# Reading a nanobody interface with an Alba-like protein

The target is the DNA/RNA-binding protein Alba-like domain-containing protein from Arcella intermedia, or possibly one domain of it: MSLFFYVDLATRFLEKGEHTVTLSALGFAITTAVTIAEILKGQDVVKIERIKTSLTTATDQNTQKPKIDIILRKSDNFNTVIEKKKTLAAENKAIREALNAVREKVQERIGKKST

The starting binder is a nanobody (VHH): EVQLVESGGGLVQAGGSLRLSCVASGIAVRKSTLAWYRQPPGNERDWVATIAGAFFMYADSVKGRFTVSRDNAKNTLYLQMNSLEPEDTATYYCWDQRRKIWGQGTLVTVSS

Here is the predicted structure of the unmutated complex.
Amino acid sequence: MSLFFYVDLATRFLEKGEHTVTLSALGFAITTAVTIAEILKGQDVVKIERIKTSLTTATDQNTQKPKIDIILRKSDNFNTVIEKKKTLAAENKAIREALNAVREKVQERIGKKST
Amino acid sequence: EVQLVESGGGLVQAGGSLRLSCVASGIAVRKSTLAWYRQPPGNERDWVATIAGAFFMYADSVKGRFTVSRDNAKNTLYLQMNSLEPEDTATYYCWDQRRKIWGQGTLVTVSS
């Protein structure tokens, strides 16, 4: 899964009414978790409320791994940012639908002439 | 064919603990994005937690109390629930994000 999948997932859960979302990662994934949190912060979707670190033992292994917990909350501008994203998505959808309609007309004309 | 089968639900006292299991077939849990959802009686399904690789996300209502994990050898996803409250009473479902497949659910009842 790409980084942007998790960015979008966290954004959607906050929109659905979650006050916070906690992003957790083990071992080498810690660097990626920090990147996801900073992308969301840079978009002004979230503020980083708290960062916790710990050592934990993996259930299927008898070794300790470093763990991070990043607590994310809605930014002050959350609603404004989300409305801008929705407006842009609606405009892009309308453009794609118009382009597809043109393609279908061209294909229909080509298909009829080659019959 | 992909199947998700939850188990481990039951009746538990407030403050107690319970571990749910979701046994997968037809997919590798290690390579999947899986989630736990719960449906309180008479309500919509609410997101609880998501696991993908070494990444985890938790809803605010369960952070610090619930832990998602997996056992790749048993192809099983777990939800460890601690400090249970009556508000945690719900049917708990396993979800495969990619294939949009639900398990059958397992009922958890927390009495006060």
């Amino acid at each position: 899964m790409s980084l942007f999948f998790y960015v979008d997932l966290a954004t959607r859960f906050l929109e659905k009414g979650e006050h916070t979302v906690t992003l957790s990662a083990l071992g080498f994934a810690i660097t990626t978790a920090v990147t996801i949190a900073e992308i969301l912060k840079g978009q002004d979707v979230v503020k980083i409320e708290r960062i916790k670190t710990s050592l934990t033992t993996a259930t299927d292994q008898n070794t300790q791994k470093p763990k991070i917990d990043i607590i994310l909350r809605k930014s002050d501008n959350f609603n404004t940012v989300i409305e801008k994203k929705k407006t842009l998505a609606a405009e892009n959808k309308a453009i794609r639908e118009a382009l597809n309609a043109v393609r279908e007309k061209v294909q229909e004309r080509i298909g009829k002439k080659s019959t | 064919e992909v199947q998700l089968v939850e188990s481990g639900g039951g009746l538990v006292q407030a403050g107690g603990s319970l571990r749910l299991s979701c046994v997968a077939s037809g997919i590798a849990v290690r390579k999947s994005t899986l989630a736990w959802y719960r449906q309180p009686p008479g309500n919509e399904r609410d997101w609880v937690a998501t696991i993908a690789g070494a990444f985890f996300m938790y809803a605010d209502s369960v952070k610090g109390r619930f832990t998602v994990s997996r056992d790749n050898a048993k192809n099983t996803l777990y939800l460890q629930m601690n400090s249970l409250e009556p508000e945690d009473t719900a049917t708990y479902y396993c979800w495969d994000q990619r294939r949009k497949i639900w398990g059958q659910g397992t009922l958890v009842t927390v009495s006060s």

The site combines a largely hydrophobic helical surface, including the target's Tyr6, Leu9, Phe13, Ala33 and Ile36, with a strand running through its Thr20, Thr22 and Ser24. The nanobody's CDR2 lies along that strand, flanked by framework contacts. Numbering is sequential along each chain and follows no antibody scheme.

All structures and effects described here are computed from models of the interface, not measured. Each round makes substitutions in the template, the best design so far, and is compared with it.

## The helical surface

Round 1 tries Met57Asn in CDR2, and the result is a much poorer predicted binder. Methionine rests against the target's Leu9, Phe13 and Leu23, while the asparagine variant cannot be placed reliably. A short, polar amide probably suits this oily patch badly. Met57 stays.

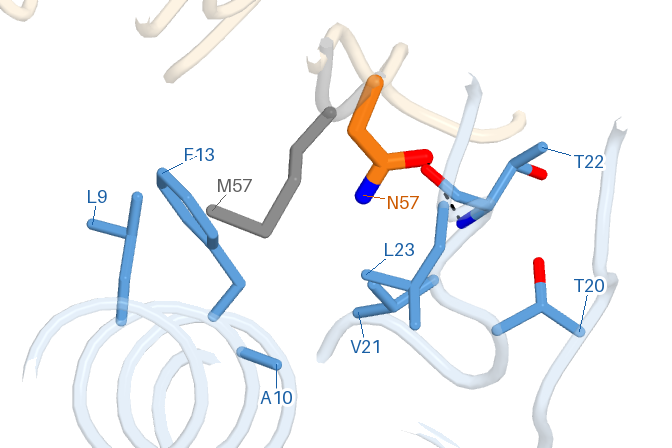
Met57Asn near the target's Leu9, Phe13 and Leu23, with the old side chain gray, the new one orange and target residues blue. Each close-up shows one of several predicted models, with close polar atoms joined by dashes; the text follows the consensus of the predictions, so the two can differ.

In round 2, Thr33Arg in CDR1 is expected to hurt. Threonine only grazes the target's Met1, Phe5 and Tyr6, and arginine leaves the binding geometry uncertain. A long, charged side chain may be hard to accommodate here, so threonine remains.

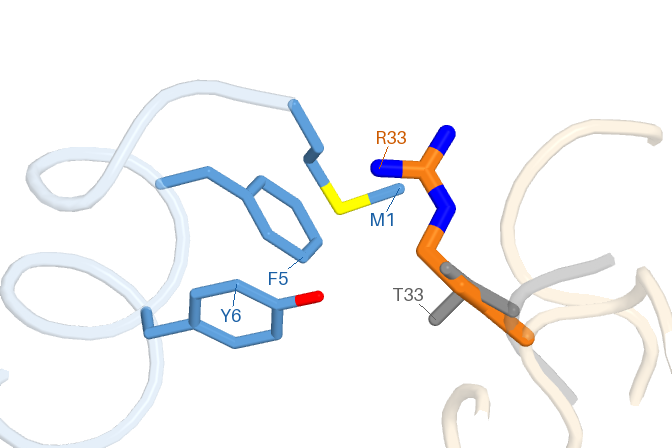
Thr33Arg with the target's Met1, Phe5 and Tyr6.

Round 3 brings Thr50Val in CDR2, which is also expected to hurt. Threonine brushes the target's Leu9 and Phe13. Valine, of similar shape but without the hydroxyl, settles against Leu9, yet the binder's Asp60 loses a hydrogen bond to the target's Glu18 backbone. The added hydrophobic contact apparently does not compensate, and the template stands.

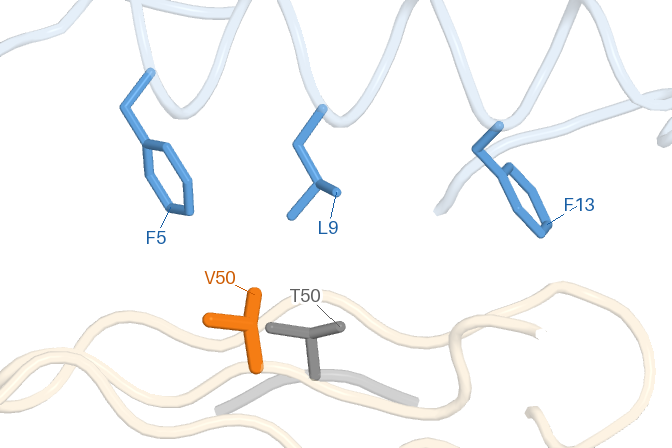
Thr50Val with the target's Phe5, Leu9 and Phe13.

Round 4 pairs Phe55Ser with Tyr58Leu, both in CDR2, giving a far poorer predicted binder. In the template, Phe55 nestles among the target's Tyr6, Ala33 and Ile36, and Tyr58 forms a backbone hydrogen bond with its Thr22. The variant has no dependable placement and is dropped. Serine could leave the pocket empty, but the two effects cannot be separated.

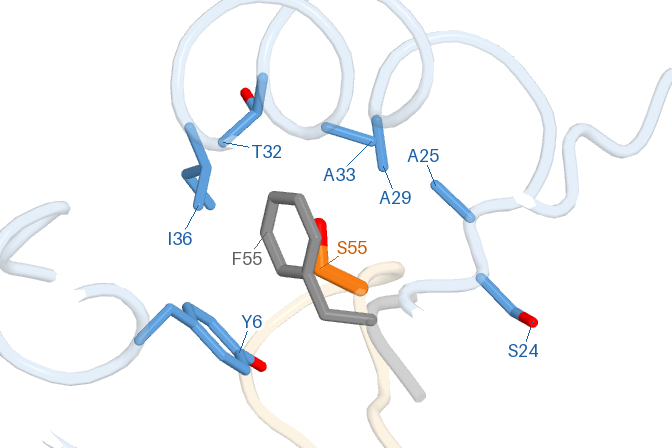
Phe55Ser with the target's Tyr6, Ala33 and Ile36.

Ala52Val, in round 5, makes little predicted difference. This CDR2 residue extends its reach from the target's Tyr6 to Met1 and Phe5 as well. Other contacts grow, while the binder's Gln97 leaves the target's Phe5. More contact does not automatically make a better design, and alanine is kept.

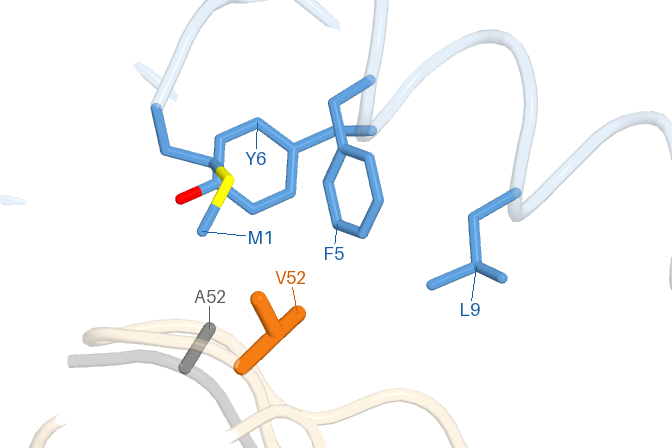
Ala52Val with the target's Met1, Phe5 and Tyr6.

## The strand, the pocket and their neighbors

In round 6, Tyr58Met is expected to help greatly, and it enters the template. Both residues make the same backbone hydrogen bond with the target's Thr22, so the local contacts do not explain the gain. Elsewhere the binder's Thr33 now leans on the target's Tyr6, which may reflect a small shift in seating.

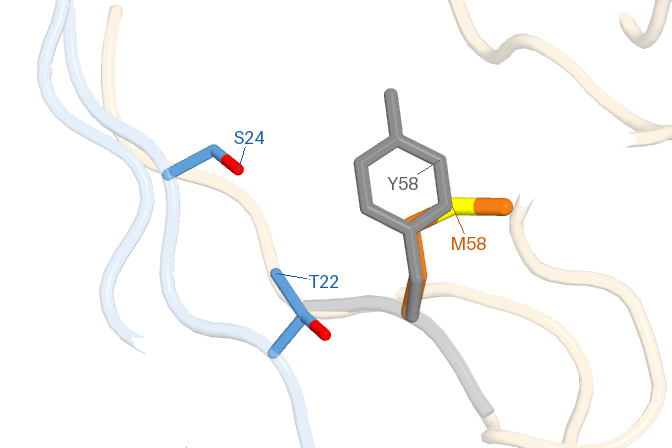
Tyr58Met beside the target's Thr22 and Ser24.

Round 7 combines Phe55Glu with Gln97Leu in CDR3, and the pair is expected to hurt badly. In this template, Phe55 contacts the target's Tyr6, Leu23, Thr32, Ala33 and Ile36, while Gln97 meets its Met1 and Phe5. The variant's position is uncertain, and it is set aside. Burying a charge in the pocket is a plausible cause, though this round does not isolate it.

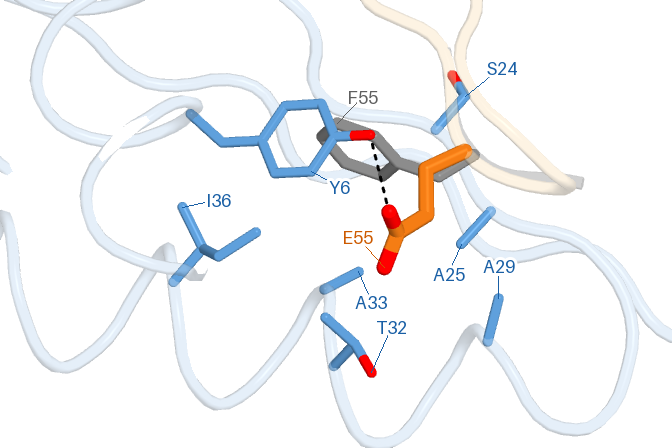
Phe55Glu with the target's Tyr6, Thr32, Ala33 and Ile36.

Thr50Asn makes a much poorer predicted binder in round 8. Position 50 trades the target's Leu9 for Tyr6, and the binder's Thr33 loses both its packing and its hydrogen bond with that tyrosine. Since valine also fares worse, the position may need threonine's particular combination of shape and polarity. Thr50 stays.

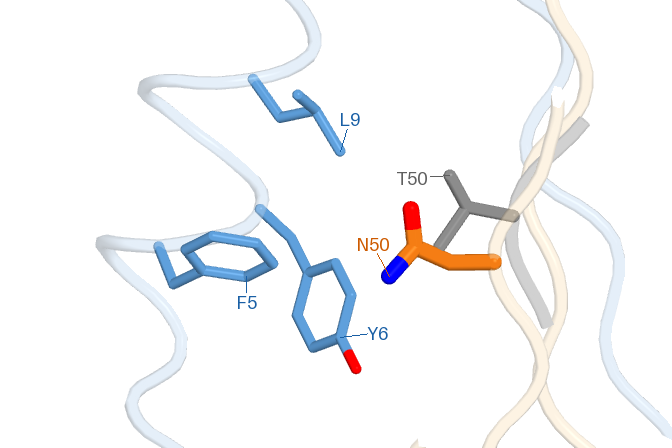
Thr50Asn with the target's Phe5, Tyr6 and Leu9.

Round 9 tests Arg98Ile in CDR3, with essentially no predicted effect. Either side chain lies against the target's Met1, suggesting that this contact does not need a charge. The binder's Gln97 gains the target's Leu9, while its Thr33 stops packing against Tyr6. Arginine is retained.

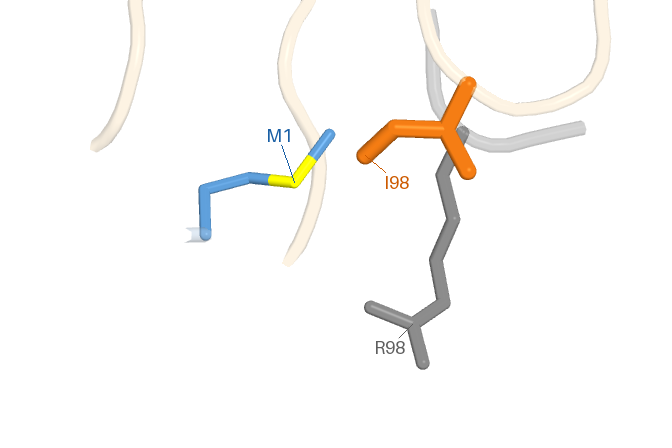
Arg98Ile beside the target's Met1.

In round 10, Phe55Tyr is expected to hurt severely. Tyrosine hydrogen-bonds to the target's Thr32 and touches Tyr6, Ala25 and Ala29, but gives up Leu23, Ala33 and Ile36. The binder's Thr33 also loses its hold on the target's Tyr6. The hydroxyl seems to steer the ring away from the pocket's hydrophobic residues, at a cost one new hydrogen bond cannot repay. The substitution is discarded.

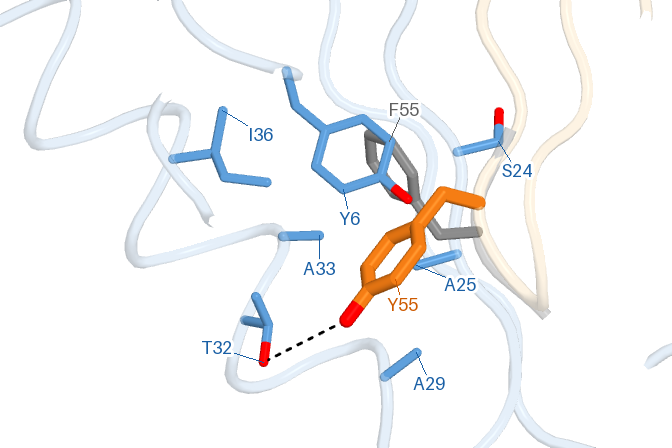
Phe55Tyr with the target's Ala29, Thr32, Ala33 and Ile36.

Round 11 introduces Phe55Ile and Gln97Asp together, yielding a better predicted binder and a new template. Isoleucine keeps all of phenylalanine's pocket partners, so an aromatic ring appears unnecessary. Aspartate leaves the target's Met1 and Phe5 and only skims its Arg12.

Elsewhere, the binder's Ala52 gains the target's Met1 and a backbone hydrogen bond to Tyr6, and its Trp47 reaches the target's Glu18. The binder's Thr33 and Ala54 lose hydrogen bonds to the target's Tyr6 and Leu26, respectively. Neither substitution can take the credit alone.

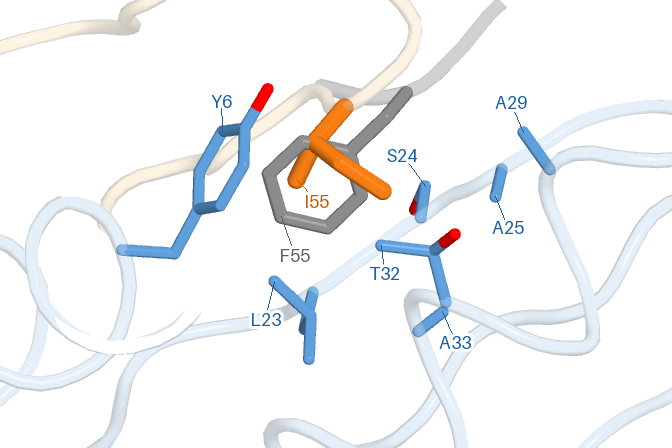
Phe55Ile with the target's Tyr6, Leu23, Thr32 and Ala33.

Ile55Glu, alone in round 12, is expected to hurt greatly. Glutamate touches the target's Tyr6, Ala29 and Thr32 and makes a backbone hydrogen bond to Tyr6, but abandons Leu23, Ala33 and Ile36. Tyrosine loses the same residues, which supports the inference that this pocket prefers a wholly nonpolar side chain. Ile55 remains.

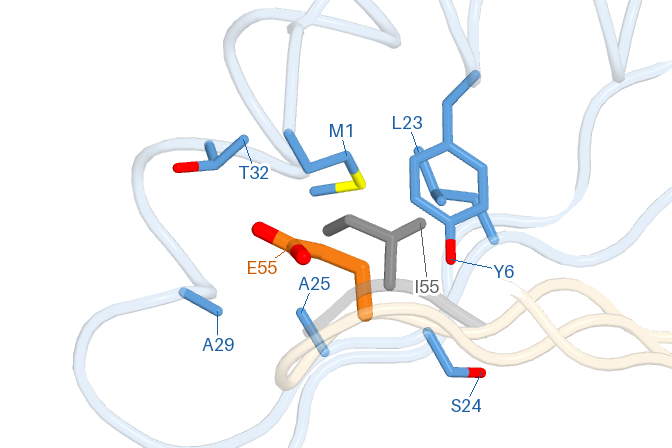
Ile55Glu with the target's Tyr6, Leu23, Ala29 and Thr32.

## The strand edge and the surrounding loops

Round 13 reverses an earlier change with Met58Tyr, which is expected to help and is carried forward. The backbone bond to the target's Thr22 persists, and the binder's Ile55 loses the target's Leu23. These contacts do not explain the gain. The opposite outcome to round 6 may reflect the changed residues at 55 and 97, or variability in the predictions.

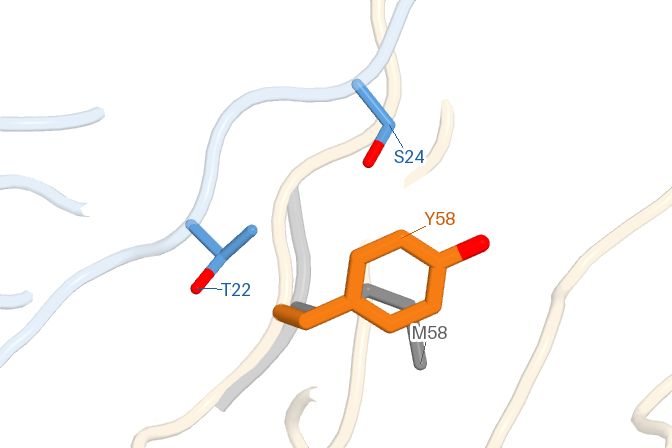
Met58Tyr beside the target's Thr22 and Ser24.

In round 14, Tyr58Glu gives a poorer predicted binder. Glutamate keeps the backbone bond and adds packing against the target's Thr22, but the framework's Lys63 loses its hydrogen bond to the target's Thr20. The new negative charge might draw that lysine away. Tyrosine stays.

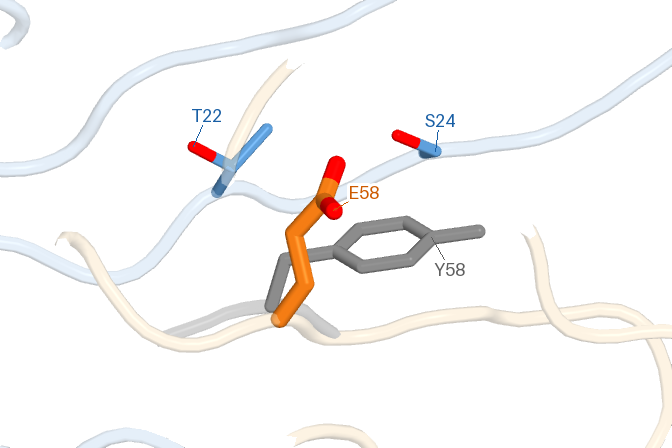
Tyr58Glu beside the target's Thr22 and Ser24.

Round 15 joins Ala28Leu in CDR1 with Phe56Met in CDR2, leaving predicted binding about level. Position 28 has no lasting target contact with either residue. Methionine, like phenylalanine, lies against the target's Ser24 and pairs with its backbone, an interaction that needs no ring. Neither substitution is adopted.

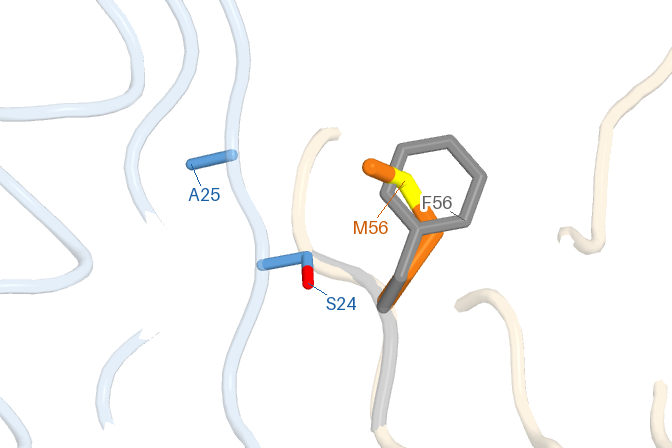
Phe56Met beside the target's Ser24 and Ala25.

Gly53Pro and Phe56Leu, both in CDR2, make a far poorer predicted binder in round 16. Leucine preserves the interactions with the target's Ser24. Proline presses against the target's Met1, where glycine only brushes Met1 and Tyr6. The binder's Ala52 and Lys63 lose their hydrogen bonds to the target's Tyr6 and Thr20, respectively. Proline's rigid backbone may distort the loop, but it is not tested alone. The template is unchanged.

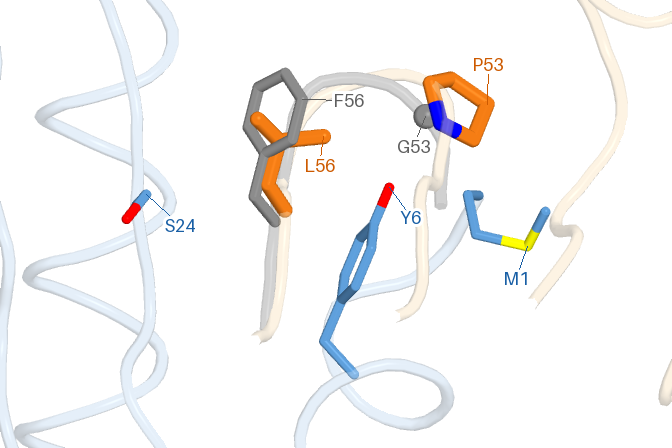
Gly53Pro and Phe56Leu with the target's Met1, Tyr6 and Ser24.

In round 17, Asp97Leu is expected neither to help nor to hurt. Aspartate has no persistent partner in this template, whereas leucine reaches the target's Phe5. Such different side chains faring alike suggests a tolerant position, and Asp97 is kept.

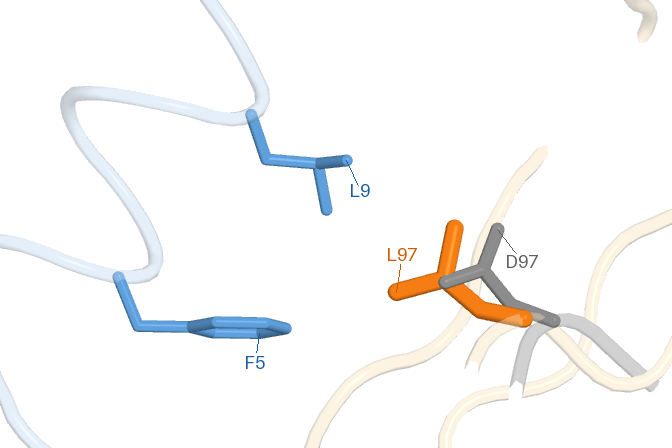
Asp97Leu with the target's Phe5 and Leu9.

## The whole interface

The best design overall is the template from round 13: EVQLVESGGGLVQAGGSLRLSCVASGIAVRKSTLAWYRQPPGNERDWVATIAGAIFMYADSVKGRFTVSRDNAKNTLYLQMNSLEPEDTATYYCWDDRRKIWGQGTLVTVSS

It differs from the start only by Phe55Ile and Gln97Asp, and is a much better predicted binder with a confidently modelled interface.

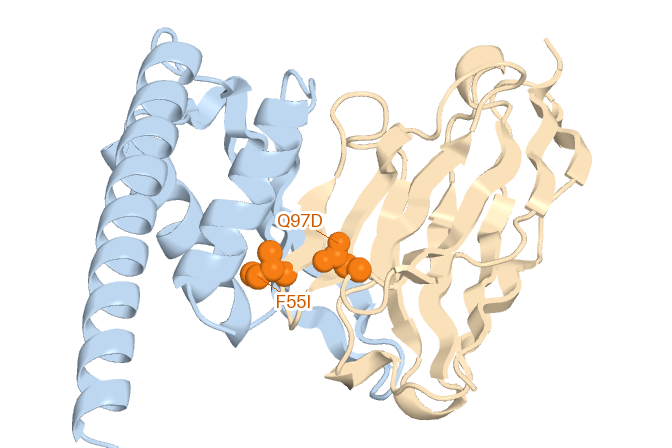
The final complex, with the target pale blue, the binder pale orange and the side chains that differ from the start as orange spheres.

The predictions favor a binder that pairs with the target's strand while covering the neighboring helices with nonpolar side chains. Binder positions 56, 58 and 60 make backbone hydrogen bonds with the target's Ser24, Thr22 and Thr20. Phenylalanine or methionine appears acceptable at 56, and tyrosine does best at 58 in the final context. In the framework, Asp60 and Lys63 offer polar groups to the target's Thr20, while Trp47 covers its Phe13, Glu18 and Val21.

On the helical side, the models favor a hydrophobic residue such as isoleucine at binder position 55, reaching the target's Ala33 and Ile36, and methionine at 57, against its Tyr6, Leu9, Ala10 and Leu23. They favor keeping the binder's Thr33 and Thr50, while positions 52, 97 and 98 tolerate the single substitutions tried. They argue against polar or charged groups at 55 and 57, arginine at 33, glutamate at 58 and, less certainly, proline at 53.